The surface covered by this antibody Fv was a largely helical face of the flagellar secretion chaperone FliS, where leucines, alanines and a glycine lay among charged and polar side chains.

Target sequence: MFTTTLQPIEQYRQVGTATAVSQADPHRLVSLLFDGAIAAVLQARHAVLTGDIATKAAMVSKAMRIIDEGLKASLESRGDPALEENLRSLYEHMVSRLFIANLHNSEVPLTEVARLLGDLRSAWAQIAPKQEAAHADLHA

Starting design: VH: QVQLVQSGAEVKKPGASVKVSCKAFGYTFTEYFTHWVRQAPGQGLEWVGWILPLIDLTNYAQKFQGRVTMTRDTSISTAYMELSRLRSDDTAVYYCARSAEYDDDFDIWGQGTMVTVSS VL: DIQMTQSPSSVSASVGDRVTIACRASESIGNNLNWYQQRPGKAPQLLIVAASNLHSGVPSRFSGSGSGTDFTLTINSLQPEDFATYYCQQIDLYQYTFGGGTKLEIK

The two are predicted to dock like this:
């Protein structure tokens, strides 16, 4: 099972061994991180509801790493300090909730985090690659 | 052109394992989900699971949890599905397919791999 | 778990006919439903996305409609190449549930 550090988005660019493996679109890579985090949280919730403690622990750990090492790391390329700090605080809240869910074997914080990630994913999908999107447009 | 090319047919005995490969062409393999779907003879489509190669994240249908393992080799843009402790009712064509998001359509499918499990 | 029920299980029709295939979900799925065509001996091919949006390259004689629990696929002016089995698909993280299929036979 792969449980180690998630590869930073930039490492795929540095692999550079095939011309078809071009630099991934930064917007696309963040979308994949949202998808991965949501999927891991939902797998953990299913595991709680079915009594599968090992899967729950593994999926919570994966979700926490995707958020901490992927999503938080991507904030530093945005260039808006106030927005970055708000999103960083939100990501840190999510990681704390995931820790609580794991500790108490509780699905309630997992449902909360999945919803928050879903809202952010939806707002992220609405941002055009042309860089004129505002953070306030992330939620309708 | 965008396509998925799968390994050839397999014949196995009950209790054995099978590993099917799915090689991606014409797109960035790590940026898409790769799904596995099977179809028993004369039957409908049944989802087995997916892998997101970028972060080696997997999700298996509950029916297959504990028997299926999905892996990938990003250096050759190839996904693998291994199914263990085979039974006769695992006889099926196994397809790989891609999606852009985990909750999206399957727009490109491999040609299928027939796996026959017989004593 | 969400169940997907397709009807009819099979239908025979003539070239030029209008055919309607139904798919019902056991609970509301919004518009999160896709349609696939599978010709004999071939892999499935994506036909319709999000209940009603034709996938690139799909002839306009195909259309999809519905939301919530009840969905339809309609083929106007049936062609010989439309002989196939049609599957609806609900997308959910754990299920990715396909309907049982509708086999369309051309007289």
């Amino acid at each position: 099972m792969f449980t180690t550090t998630l590869q930073p988005i930039e490492q795929y660019r540095q692999v550079g061994t095939a011309t078809a493996v071009s630099q991934a679109d930064p917007h696309r890579l963040v979308s994949l991180l949202f998808d991965g985090a949501i999927a891991a949280v939902l797998q953990a919730r299913h595991a709680v509801l079915t009594g599968d403690i090992a899967t729950k622990a593994a999926m919570v750990s994966k979700a926490m790493r995707i958020i901490d090492e992927g999503l938080k790391a991507s904030l530093e390329s945005r260039g808006d300090p106030a927005l970055e700090e708000n999103l960083r605080s939100l990501y840190e809240h999510m990681v704390s909730r995931l820790f609580i869910a794991n500790l108490h074997n509780s699905e309630v914080p997992l449902t909360e985090v999945a919803r928050l990630l879903g809202d952010l994913r939806s707002a992220w999908a609405q941002i055009a690659p042309k860089q004129e999107a505002a953070h306030a447009d992330l939620h309708a | 052109q965008v396509q998925l090319v799968q390994s050839g047919a397999e014949v196995k005995k009950p209790g054995a394992s099978v590993k099917v490969s799915c090689k991606a062409f014409g797109y960035t393999f790590t940026e898409y989900f790769t799904h596995w779907v099977r179809q028993a003879p004369g039957q409908g489509l049944e989802w087995v699971g997916w892998i997101l190669p970028l972060i080696d994240l997997t999700n298996y249908a509950q029916k297959f949890q504990g028997r299926v393992t999905m892996t990938r080799d990003t250096s050759i843009s190839t996904a693998y599905m291994e199914l263990s402790r085979l039974r006769s009712d695992d006889t099926a064509v196994y397809y790989c397919a891609r999606s852009a998001e985990y909750d999206d359509d399957f727009d490109i499918w491999g040609q299928g791999t027939m796996v026959t499990v017989s004593s | 778990d969400i169940q997907m029920t397709q009807s009819p299980s099979s239908v025979s029709a003539s070239v030029g006919d209008r055919v309607t295939i139904a798919c019902r979900a056991s609970e509301s799925i919004g518009n999160n439903l896709n349609w696939y065509q599978q010709r004999p001996g071939k892999a499935p091919q994506l036909l319709i996305v999000a209940a009603s949006n034709l996938h690139s390259g799909v002839p306009s004689r195909f259309s999809g409609s519905g939301s919530g629990t009840d969905f339809t696929l309609t083929i106007n002016s049936l062609q010989p190449e439309d002989f196939a089995t049609y599957y609806c698909q609900q997308i959910d993280l754990y299920q990715y549930t396909f309907g049982g299929g509708t086999k369309l036979e051309i007289k």

Every structure and outcome below reflects a computational prediction of the interface rather than a laboratory measurement. Binder residues are marked heavy or light, and numbering runs sequentially along each chain. Each trial was made on the baseline, the best design so far, and its edits were carried forward only where stated.

## Trial 1: heavy L57S

Heavy Leu57, in CDR-H2, rested against target Gly36 and Lys62. Once L57S was introduced, the Fv was predicted to become a much weaker binder. The variant could not be placed reliably, but serine was probably too small and polar to cover the helix surface that a glycine leaves exposed.

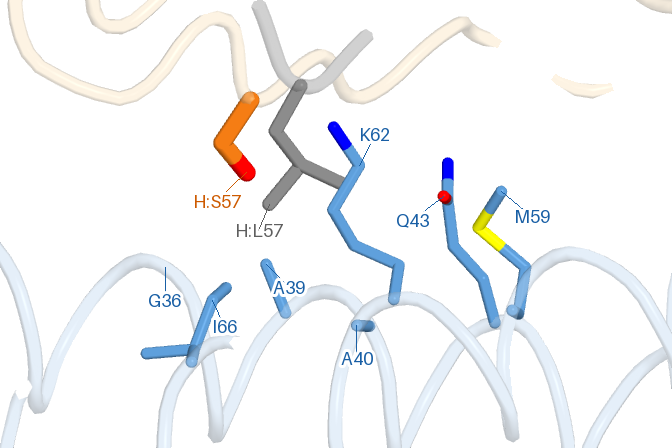
Heavy L57S near target Gly36, Ala39 and Lys62, with the old side chain gray, the new one orange and target residues blue. In every panel, a dashed line is a polar contact in that particular model; only those that persist from model to model count as bonds in the text.

## Trial 2: heavy L57D

The same leucine, over target Gly36 and Lys62, was changed to aspartate. The modelled hold on the target was far looser. No dependable pose emerged. Although aspartate can pair with lysine, burying a charge in place of a hydrocarbon presumably cost more than such pairing could repay.

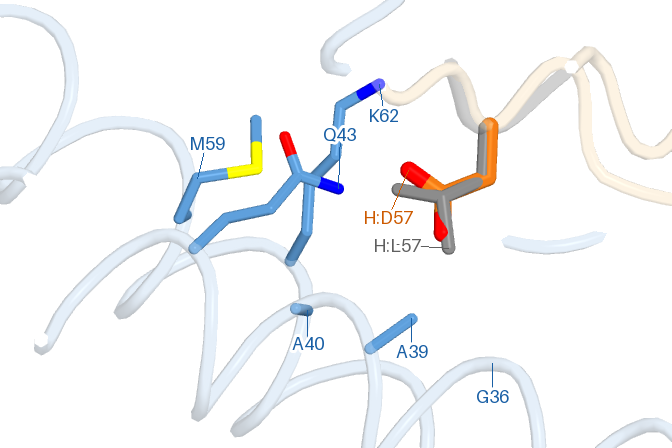
Heavy L57D, overlaid on the baseline pose, near target Gly36 and Lys62.

## Trial 3: heavy L54F/D56W

Heavy Leu54 touched target Leu32, while the backbone of heavy Asp56 hydrogen-bonded to target Lys62. For the L54F/D56W variant, predicted affinity declined sharply. Its placement was uncertain. The aromatic rings may have crowded CDR-H2, though neither edit was tested alone.

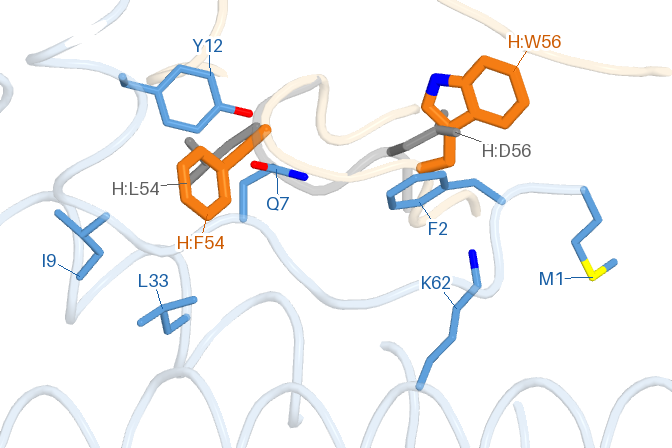
Heavy L54F/D56W, overlaid on the baseline pose, near target Tyr12, Leu33 and Lys62.

## Trial 4: heavy F33N/Y102H

Heavy Phe33 in CDR-H1 and heavy Tyr102 in CDR-H3 both lay against target Asp35. With F33N/Y102H, the computed interaction was severely undermined. New contacts could not be assigned. Smaller, more polar side chains plausibly covered the helix less well, but their separate effects remained unknown.

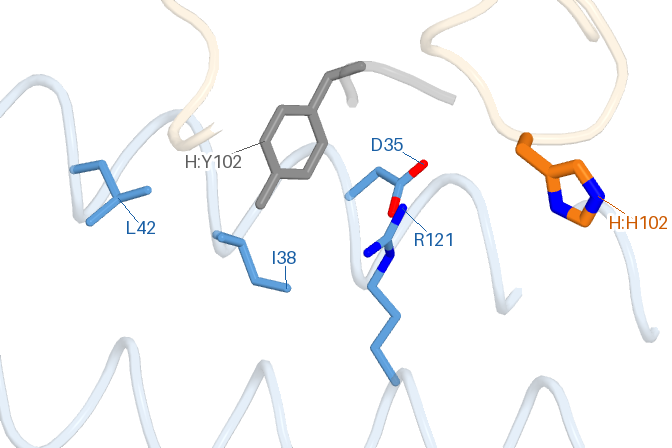
Heavy Y102H, overlaid on the baseline pose, near target Asp35 and Arg121.

## Trial 5: heavy L54W/light Y94G

Heavy Leu54 contacted target Leu32. Light Tyr94, in CDR-L3, leaned on target Leu42 and His46 and hydrogen-bonded to the backbone of Leu42 and Gln43. Once they became tryptophan and glycine, respectively, the Fv was expected to bind far more weakly. Its pose was unresolved, and either crowding by tryptophan or loss of the tyrosine ring could have been responsible.

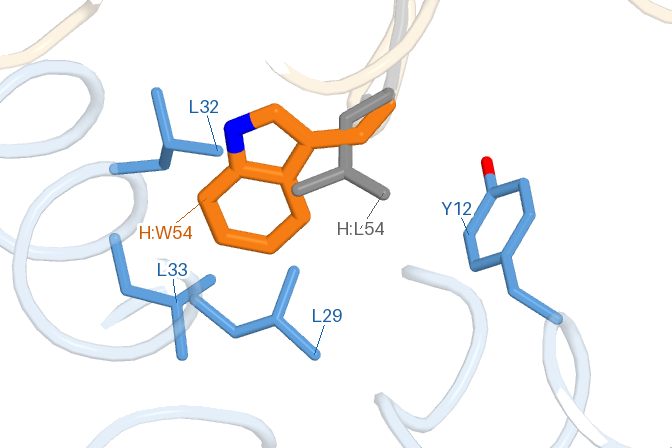
Heavy L54W, overlaid on the baseline pose, near target Leu29, Leu32 and Leu33.

## Trial 6: heavy Y32V

Heavy Tyr32 in CDR-H1, which only grazed target Arg28, was changed to valine. The predicted hold was much looser. There was no trustworthy pose, and so marginal a contact did not explain the loss. The ring may have supported the shape of its own loop.

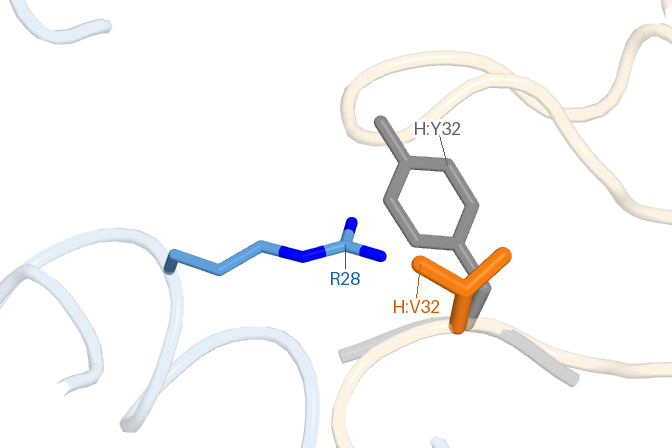
Heavy Y32V beside target Arg28.

## Trial 7: heavy I55F

Heavy Ile55, in CDR-H2, sat against target Ile66. For the I55F variant, computed affinity declined. The new contacts were uncertain, but since phenylalanine is also hydrophobic, its size or shape was the likely difficulty.

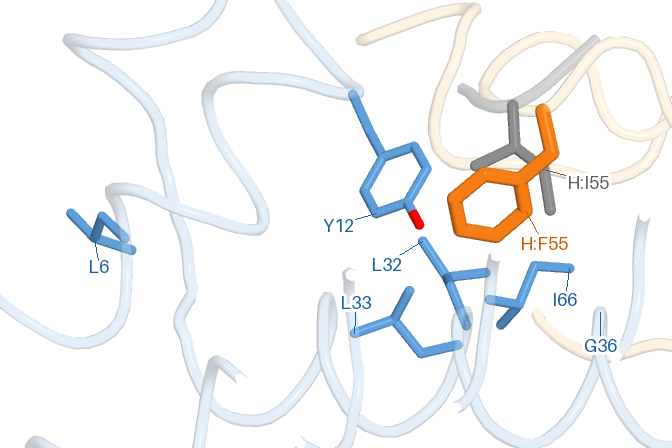
Heavy I55F near target Tyr12, Leu33 and Ile66.

## Trial 8: heavy I55V

Heavy Ile55, the partner of target Ile66, was next shortened by one carbon. Due to I55V, the modelled interaction was reinforced, and this variant became the baseline.

Valine kept the Ile66 contact and added a backbone hydrogen bond to target Lys62. The pose shifted, bringing heavy Leu57 against target Ala40 and Met59, while heavy Asp103 lost its salt bridge to target Arg121. Taken with I55F, this suggested that a compact side chain let the loop settle more snugly.

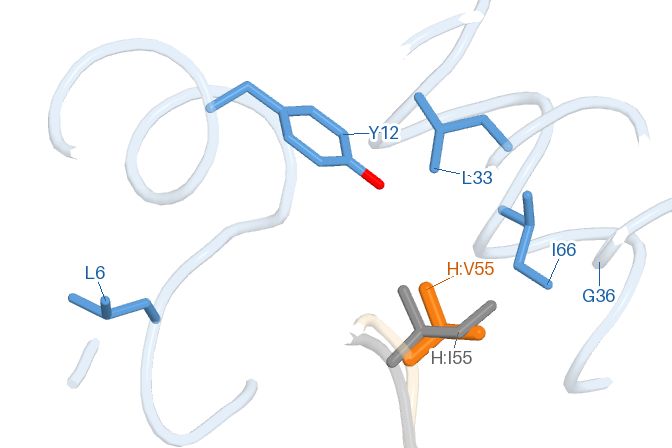
Heavy I55V near target Leu33, Gly36 and Ile66.

## Trial 9: heavy F33L/L54K

In the new baseline, heavy Phe33 touched target Leu32, and heavy Leu54 touched target Leu29 and Leu32. Once F33L/L54K was introduced, predicted binding became far weaker. No reliable pose was found. A lysine charge among leucines was a plausible cause, although losing the phenyl ring may also have mattered.

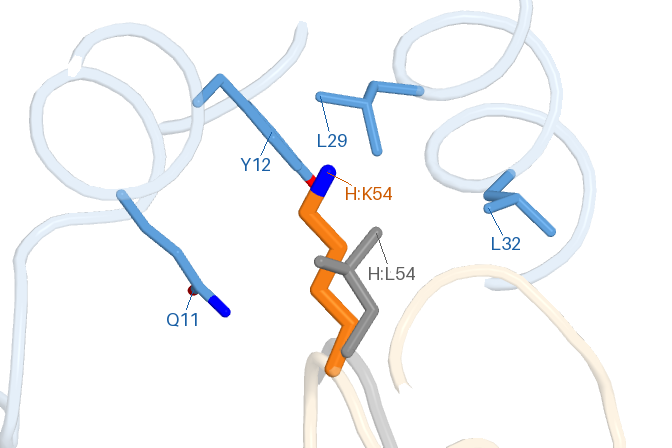
Heavy L54K, overlaid on the baseline pose, near target Leu29 and Leu32.

## Trial 10: heavy L54N

Heavy Leu54, against target Leu29 and Leu32, was changed on its own to asparagine. The computed hold was far looser. Although the variant could not be positioned with confidence, asparagine is close to leucine in size, which implied that this patch needed a nonpolar partner.

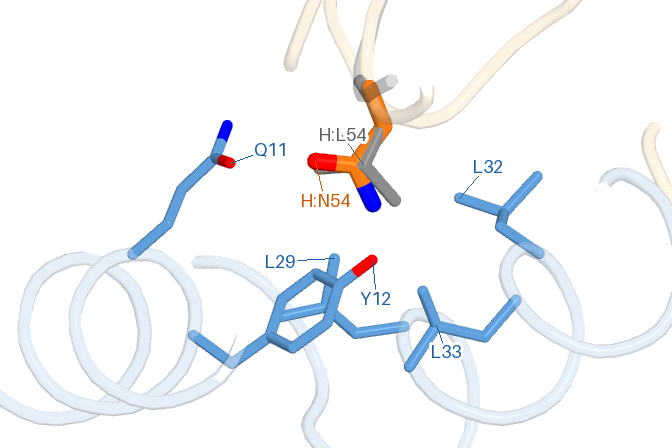
Heavy L54N, overlaid on the baseline pose, near target Leu29, Leu32 and Leu33.

## Trial 11: heavy T58Q

Heavy Thr58, in CDR-H2, hydrogen-bonded through its backbone to target Gln43. For the T58Q variant, predicted affinity improved greatly, and the edit joined I55V in the baseline.

Glutamine kept the same backbone bond, while a shift in pose brought light Tyr94 against target Asp35. The local contacts did not explain so large a gain. Removing a beta-branched side chain may have eased the loop into a better position.

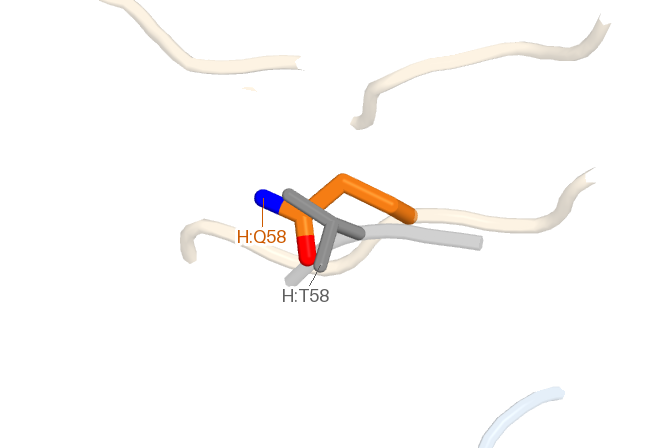
Heavy T58Q, with no target residue close enough to be drawn.

## Trial 12: heavy E31Y

Heavy Glu31, in CDR-H1, held target Arg28 by a salt bridge and a backbone hydrogen bond. Due to E31Y, the modelled interaction was undermined. In a different pose, tyrosine kept the backbone bond and touched target Gln23, Ala24 and Leu29. That packing apparently did not compensate for the lost charge pair.

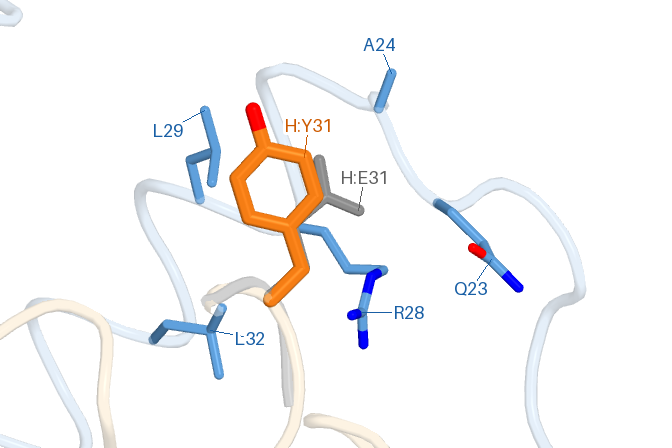
Heavy E31Y near target Gln23, Ala24, Arg28 and Leu29, with the baseline overlaid on the new pose.

## Trial 13: heavy L57W

Heavy Leu57 now lay across target Gly36, Ala40 and Met59. Once L57W was introduced, the Fv was predicted to be a much weaker binder. It had no well-defined pose. Together with serine and aspartate, tryptophan pointed to a site needing a side chain both hydrophobic and moderate in size.

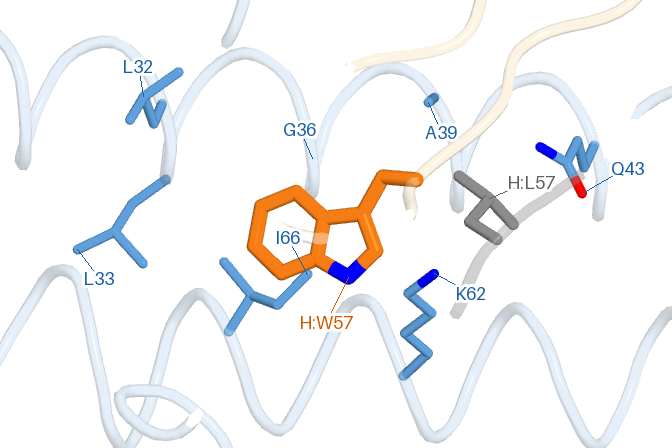
Heavy L57W near target Gly36, Ala39 and Lys62.

## Trial 14: heavy E31R/L54K

Heavy Glu31, paired with target Arg28, became arginine, and heavy Leu54, nestled among target Leu29, Leu32 and Leu33, became lysine. The expected hold was far looser. The geometry was uncertain, and repulsion from Arg28, burial of the lysine charge, or both could have contributed.

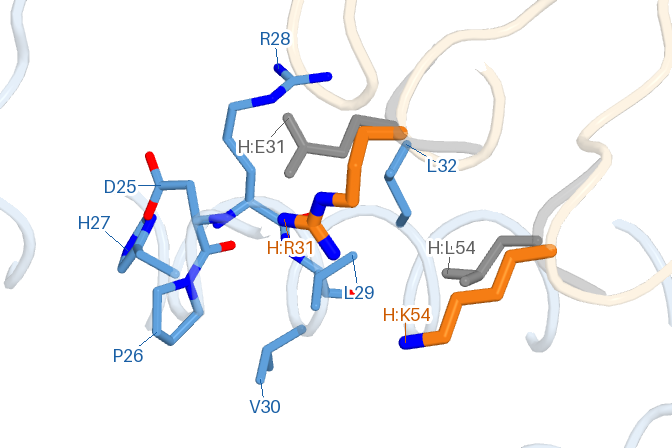
Heavy E31R/L54K, overlaid on the baseline pose, near target Arg28, Leu29 and Leu32.

## Trial 15: heavy D104Q/D105P

Heavy Asp104 and Asp105, in CDR-H3, made no persistent contact with the target. For the D104Q/D105P variant, computed affinity improved, and both edits were kept.

Neither new residue engaged the target consistently, but the pose shifted. Heavy Tyr32 and Glu101 settled against target Arg28, and heavy Tyr102 gained a backbone hydrogen bond to target Asp35. Proline may have stiffened the loop, or reduced negative charge may have eased its approach to Asp35. The two edits were not tested separately.

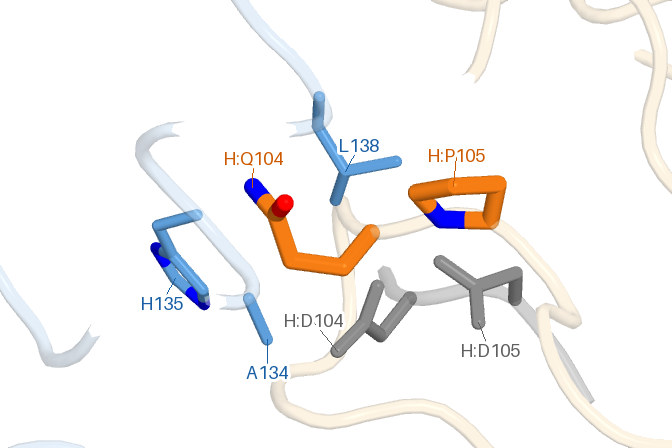
Heavy D104Q/D105P with target Ala134, His135 and Leu138.

## The resulting design

The best design carried heavy I55V/T58Q/D104Q/D105P and was predicted to bind far better than the start.

Final design: VH: QVQLVQSGAEVKKPGASVKVSCKAFGYTFTEYFTHWVRQAPGQGLEWVGWILPLVDLQNYAQKFQGRVTMTRDTSISTAYMELSRLRSDDTAVYYCARSAEYDQPFDIWGQGTMVTVSS VL: DIQMTQSPSSVSASVGDRVTIACRASESIGNNLNWYQQRPGKAPQLLIVAASNLHSGVPSRFSGSGSGTDFTLTINSLQPEDFATYYCQQIDLYQYTFGGGTKLEIK

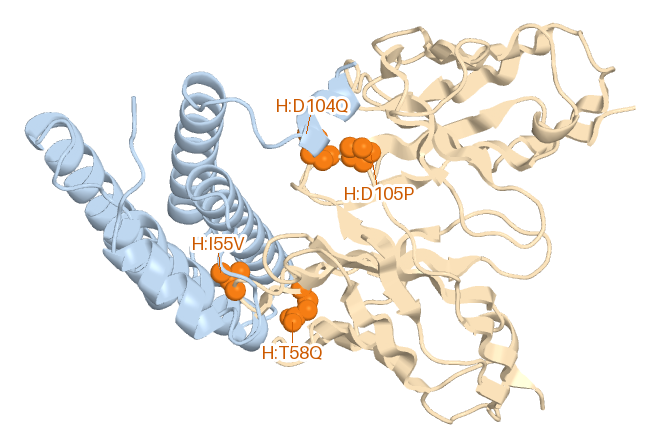
The final complex, with the target pale blue, the binder pale orange and side chains that differ from the start as orange spheres.

On this face of FliS, the predictions favored modestly sized aliphatic side chains in CDR-H2. Heavy Leu54 met target Tyr12, Leu29, Leu32 and Leu33, heavy Val55 met target Tyr12 and Ile66, and heavy Leu57 covered target Gly36, Ala39, Ala40 and Met59. Backbone hydrogen bonds to target Lys62 and Gln43 accompanied this packing. Heavy Gln58 and the heavy Gln104 and Pro105 pair seemed to help indirectly.

Around that core, the favored design offered acids to arginines, with heavy Glu31 facing target Arg28 and heavy Glu101 facing target Arg121. It also kept aromatic rings along the target from Arg28 to Leu42: heavy Tyr32, Phe33 and Tyr102, and light Tyr94. Of these rings, only heavy Tyr32 was tested alone.

The predictions argued against polar or charged side chains at heavy positions 54 and 57, bulky rings at heavy 55 and 57, and giving up either the acid at heavy 31 or the ring at heavy 32.